Designing a nanobody against a phage head-tail adapter protein

The target is a phage head-tail adapter protein from Bacillota, possibly just one domain of it.

Target sequence: MRYTDRVKLHKTLGRGYNPETGKNEVIVDEGVLLPCNASPVTLEKTAAVFGSLNKKVATVRLQRPYKDYADKAVIEGQKYNVLRHIPYKSESVFYLEGVSEWS

Starting nanobody: QVQLQESGGGLVQPGSSLRLSCAASGFTFDDYYMHWVRQAPGKGPEWVSIIATTNNAKNYATSVKGRFSISRDNPSKTLYLQMNSLRPEDSAVYYCARNRPSNPNGEWNVRDLYRGQGTQVTVSS

The site lies on target strands L13–N18 and I27–V28 and on loop residues including K11, E20, D29 and E30. Numbering is sequential along each chain, not an antibody scheme, and residues are the binder's unless marked as the target's. Initially, Y33 (CDR1) and I50 (CDR2) rest against target L13, K58 and N59 (CDR2) bond to the target's backbone, and E107–N109 (CDR3) lie along target R15–Y17.

All structures and binding changes here are computed, not measured in the lab. Each trial alters the working design, the best so far, and only improvements carry forward.

Q: What happens with Y33L, K58S and V110A?

A: Predicted affinity is lower. Y33 lay against target L13, K58 paired backbones with target E30, and V110 grazed target Y17. The variant has no reliable placement, and no single swap can be blamed.

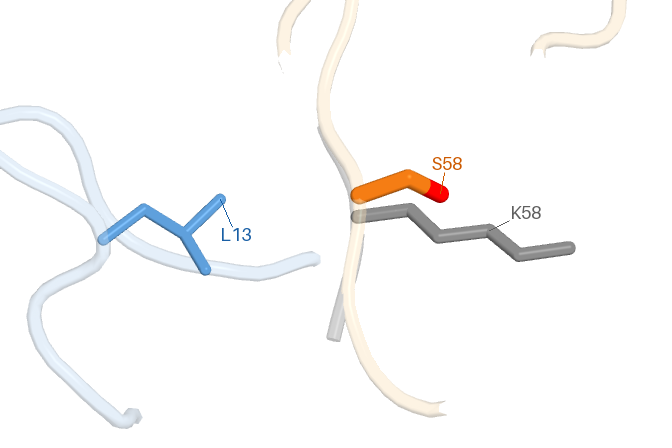
K58S, with target L13 drawn; close-ups show old side chains gray, new ones orange and target residues blue. In every panel, a dashed line is a polar contact in that particular model; a bond that most other predictions lack is treated as absent in the text.

Q: How about N59R with the CDR3 swaps N109S and R111D?

A: This is expected to be a stronger binder and becomes the working design. R59 keeps the hydrogen bond to target V28's backbone. S109 and D111 make no steady contact, and E107 releases target N24. However, the framework joins in: Y60 bonds to target E30, K65 forms a salt bridge with it, and T62 bonds to target E20. Arginine may suit this acidic neighbourhood, though its share is not isolated.

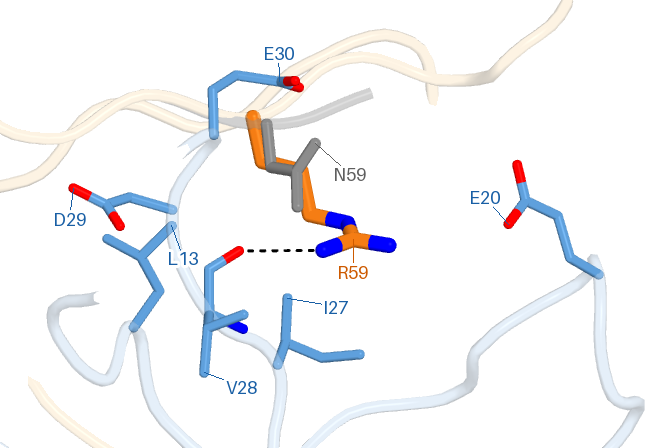
N59R with target E20, V28 and E30.

Q: What follows from Y33P and R59L?

A: Predicted affinity is far lower, with no dependable pose. Proline may distort CDR1 beside target L13, while leucine removes the positive charge from the residue bonding to target V28.

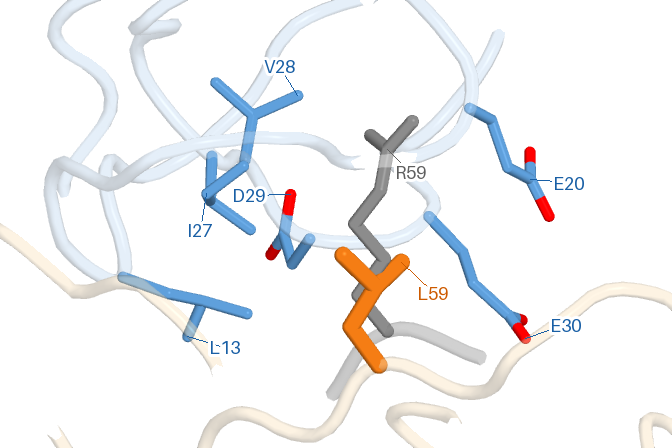
R59L with target E20, I27 and V28.

Q: How do I50V, N56K and W108N fare?

A: A much weaker binder is expected, its placement uncertain. W108 bonded to target L13 and R15 and pressed against target G16 and I27. Small, polar asparagine probably cannot replace that ring, though the CDR2 swaps beside target L13 and K11 may also matter.

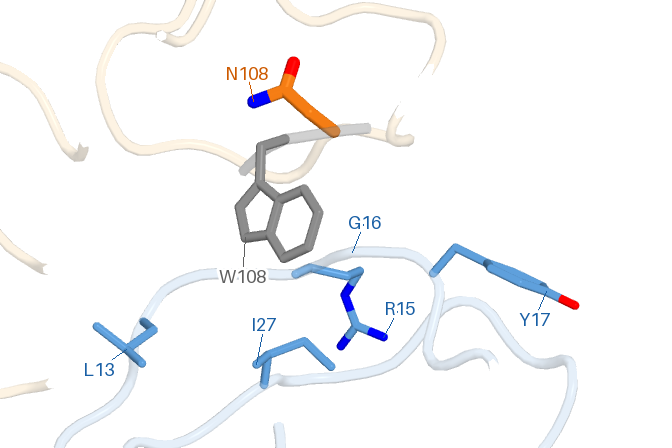
W108N laid onto the earlier pose, with target L13, G16 and I27.

Q: What does A57N do alone?

A: Predicted affinity is far lower, and no clear pose emerges. This CDR2 alanine nestled against target K11 and D29, so the space probably cannot accommodate a larger, polar amide.

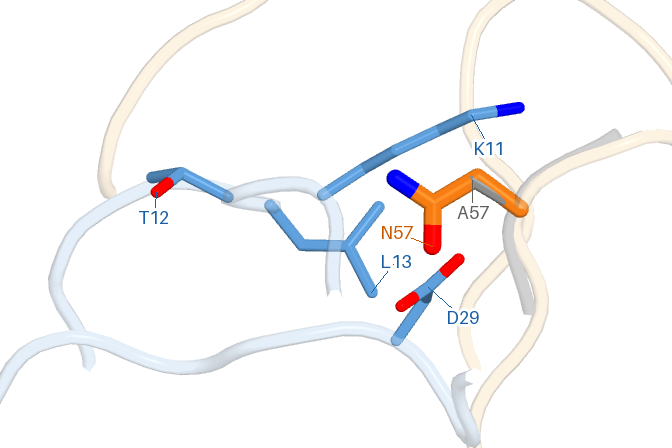
A57N laid onto the earlier pose, with target K11 and D29.

Q: What about Y33K, I50Y and N56S?

A: The variant is expected to be a much weaker binder and cannot be placed reliably. Adding charge and bulk around target L13 may spoil hydrophobic packing. N56 bonded to target K11 through its backbone, which serine could in principle preserve.

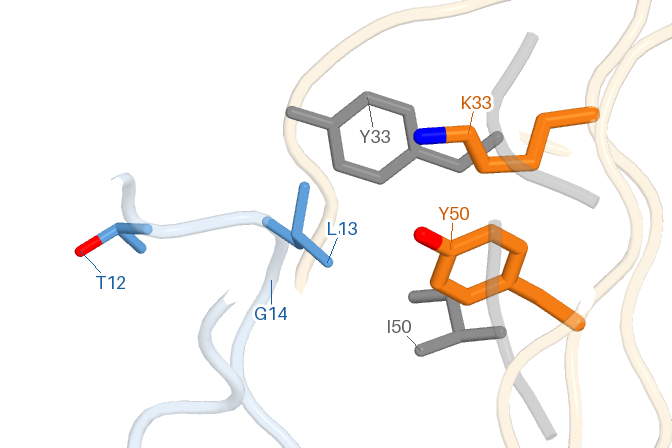
Y33K and I50Y with target T12, L13 and G14.

Q: How do R59N and N105D compare with the working design?

A: Predicted affinity is lower. N59 still bonds to target V28, but Y60 and K65 lose their bonds to target E30, and W108 its bond to target L13. Position 105 in CDR3 has no steady contact either way, suggesting that arginine supports the wider interface.

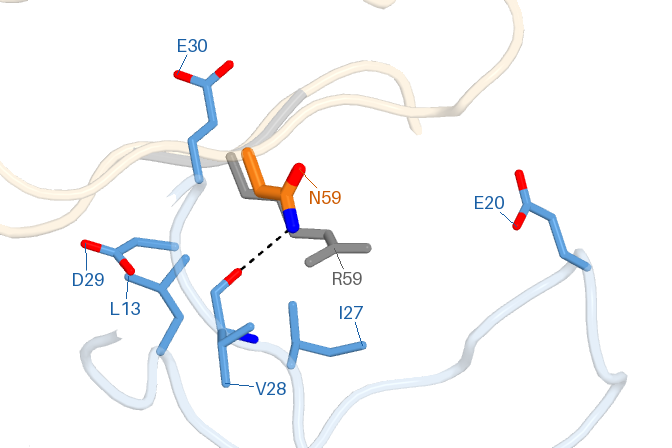
R59N with target V28 and E30.

Q: What comes of Y33S, I50R and E107P?

A: Predicted affinity is much lower, with no trustworthy arrangement. Serine and arginine probably cover target L13 poorly, and proline may bend CDR3 where E107 leaned on target R15.

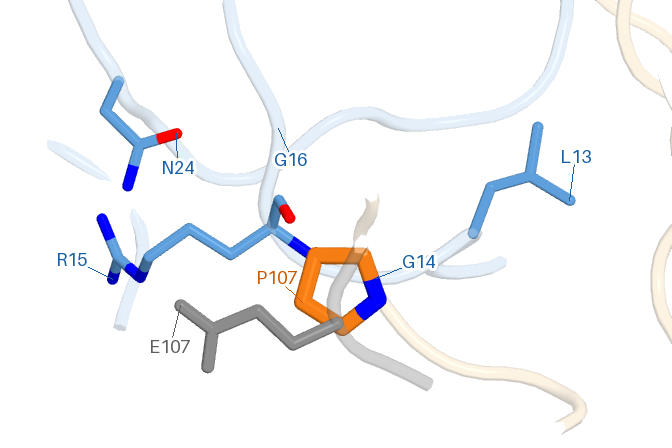
E107P laid onto the earlier pose, with target R15 and N24.

Q: And R59N, R100L and S109N?

A: A far weaker binder is expected, without a settled pose. Neither R100 nor S109 in CDR3 touched the target consistently. Losing R59 may contribute, but the contacts do not explain so large a drop.

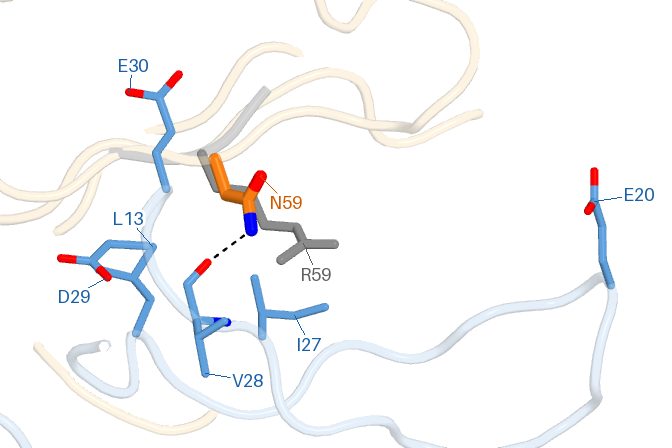
R59N with target E20, I27 and V28.

Q: What if R59N is paired with G106A?

A: Predicted affinity is lower. The bond to target V28 survives, but the framework's bonds to target E20 and E30 disappear, again suggesting a role for arginine. In CDR3, G106 skimmed target L13–R15, whereas alanine brushes only target L13.

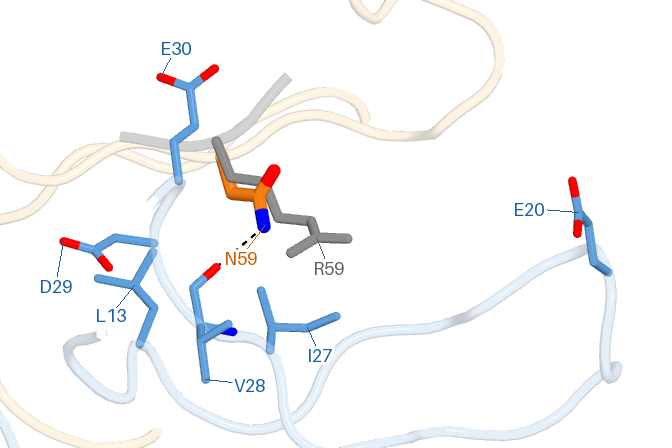
R59N with target E20, V28 and E30.

Q: How do Y33P, R59N and W108F turn out?

A: This is expected to be a much weaker binder, with no credible placement. Phenylalanine is smaller than tryptophan and lacks the ring NH that can bond to target L13's backbone. The other swaps also appeared in earlier setbacks, so the cause stays open.

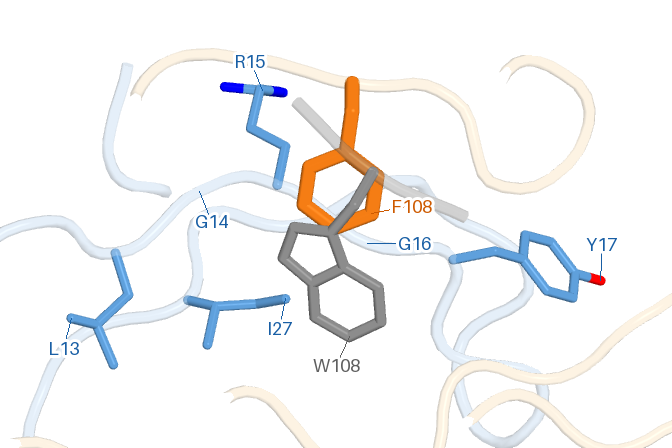
W108F with target L13, G16 and I27.

Q: What happens with Y33L and P101T?

A: Predicted affinity is higher, and both swaps enter the working design. Leucine maintains hydrophobic contact with target L13. T101 has no steady contact, but P104 and G106 now pair backbones with target G14 and R15. Removing proline may let CDR3 settle along the strand, or leucine may make room. Y33L also appeared in the first trial's loss, so its company seems to matter.

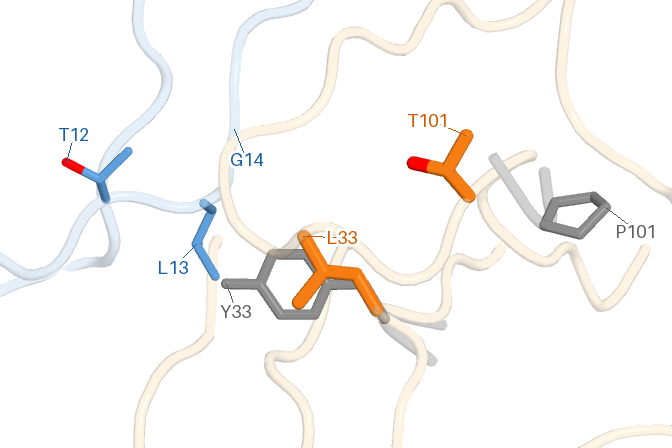
Y33L and P101T with target T12, L13 and G14.

Q: What about L33K, N56D and E107R?

A: A weaker binder is expected. K33 still meets target L13 and adds a bond to its backbone, but D56 stops packing against target K11, and R107 puts positive charge beside target R15. Repulsion may help explain why CDR3 loses bonds to target L13–R15.

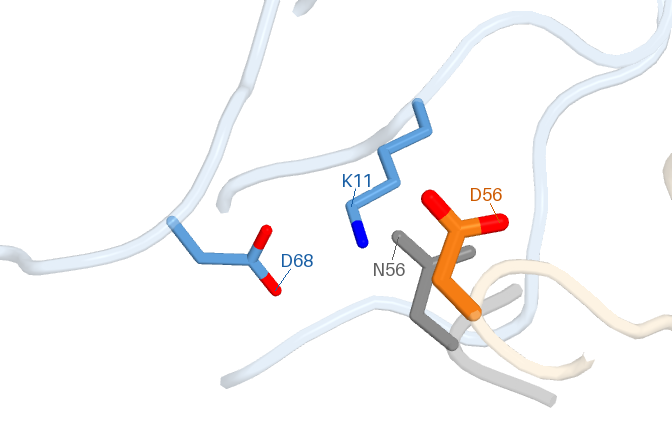
N56D with target K11 and D68.

Q: How do I50V, R59K and G106R fare?

A: Predicted affinity is far lower. The shorter V50 scarcely reaches target L13, and L33 loses its packing there. K59 lacks arginine's salt bridge to target E20 and bond to target V28, suggesting that charge alone is insufficient. Positions 104 and 106 also lose their backbone pairing.

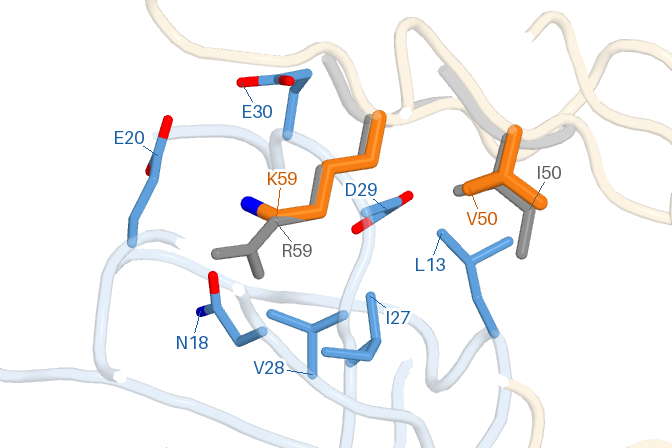
R59K and I50V with target L13, E20 and V28.

Q: What does A52G do alone?

A: A stronger binder is expected, and the swap joins the working design. Either residue at this CDR2 position only grazes target L13, but A57 now packs against that leucine. Removing the methyl group may let the loop sit closer.

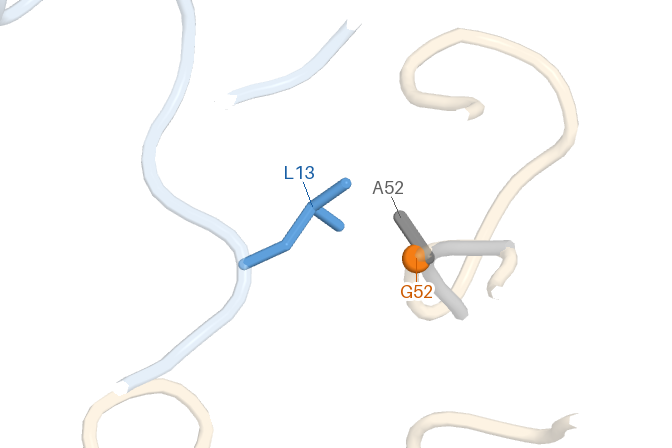
A52G with target L13.

Q: What follows from A57D, N105A and E107Y?

A: Predicted affinity is much lower, and the pose is unresolved. Aspartate brings bulk and like charge beside target D29, a plausible cause given A57N. The CDR3 swaps near target R15 may contribute.

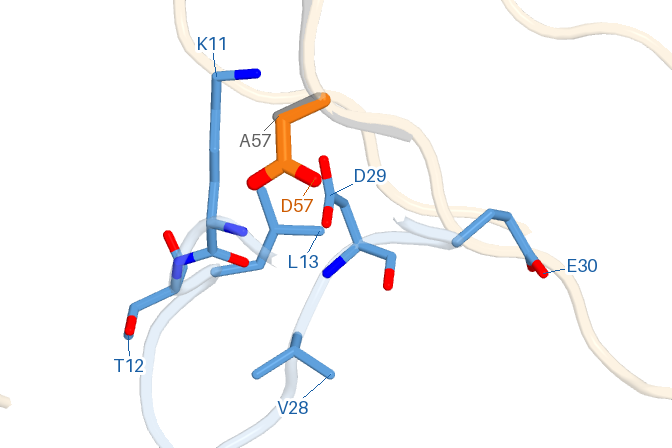
A57D laid onto the earlier pose, with target K11, L13 and D29.

Q: How about L33R and N105F?

A: A far weaker binder is expected. R33 adds a bond to target L13's backbone and F105 rests on target T12, but P104 and G106 lose their backbone pairing, and R59 leaves target I27. The new contacts apparently cannot compensate.

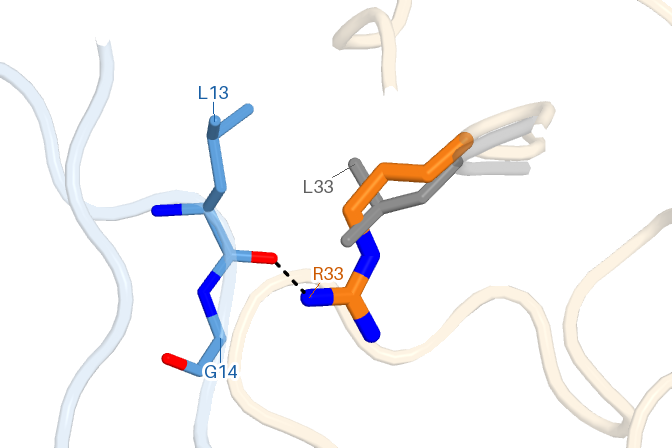
L33R with target L13 and G14.

Q: What comes of I50L and G106P?

A: Predicted affinity is far lower, with no reliable pose. Proline lacks the backbone NH and flexibility that probably help G106 pair with target R15. Leucine's different branching may also fit target L13 less well.

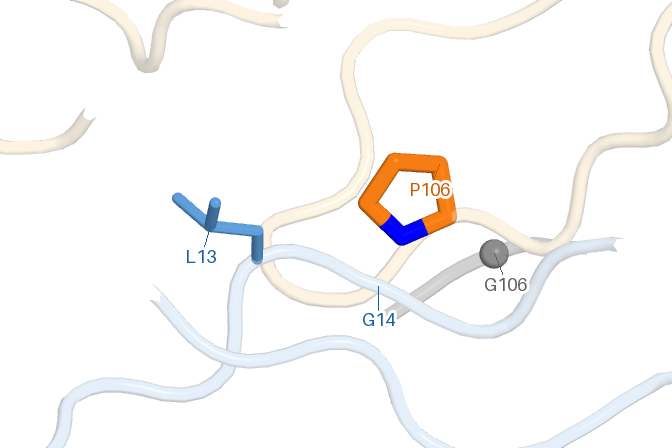
G106P with target L13 and G14.

The best design overall carries Y33L, A52G, N59R, P101T, N109S and R111D. Its predicted affinity is far higher than the starting nanobody's, and its interface is modelled with confidence.

Final sequence: QVQLQESGGGLVQPGSSLRLSCAASGFTFDDYLMHWVRQAPGKGPEWVSIIGTTNNAKRYATSVKGRFSISRDNPSKTLYLQMNSLRPEDSAVYYCARNRTSNPNGEWSVDDLYRGQGTQVTVSS

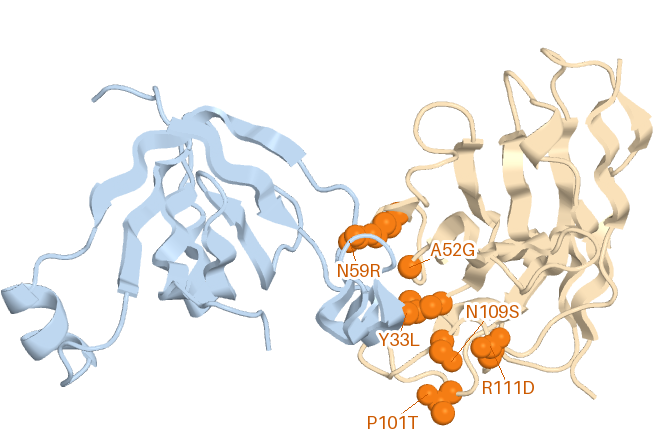
The final complex, with the target pale blue, the binder pale orange and side chains that differ from the start as orange spheres.

The predictions favor hydrophobic cover for target L13 from L33, I50 and a small A57, with glycine at 52. They favor arginine at 59 against target I27 and V28, with K58, Y60 and K65 engaging target E30 and T62 reaching target E20. In CDR3, they favor P104, G106 and W108 pairing backbones with target G14 and R15, and a large tryptophan ring against target G16 and I27.

The clearest thing to avoid is a larger, polar residue at 57. Combined swaps also argue, less directly, against positive charge or proline at 33, arginine at 107, and replacing I50, R59, G106 or W108.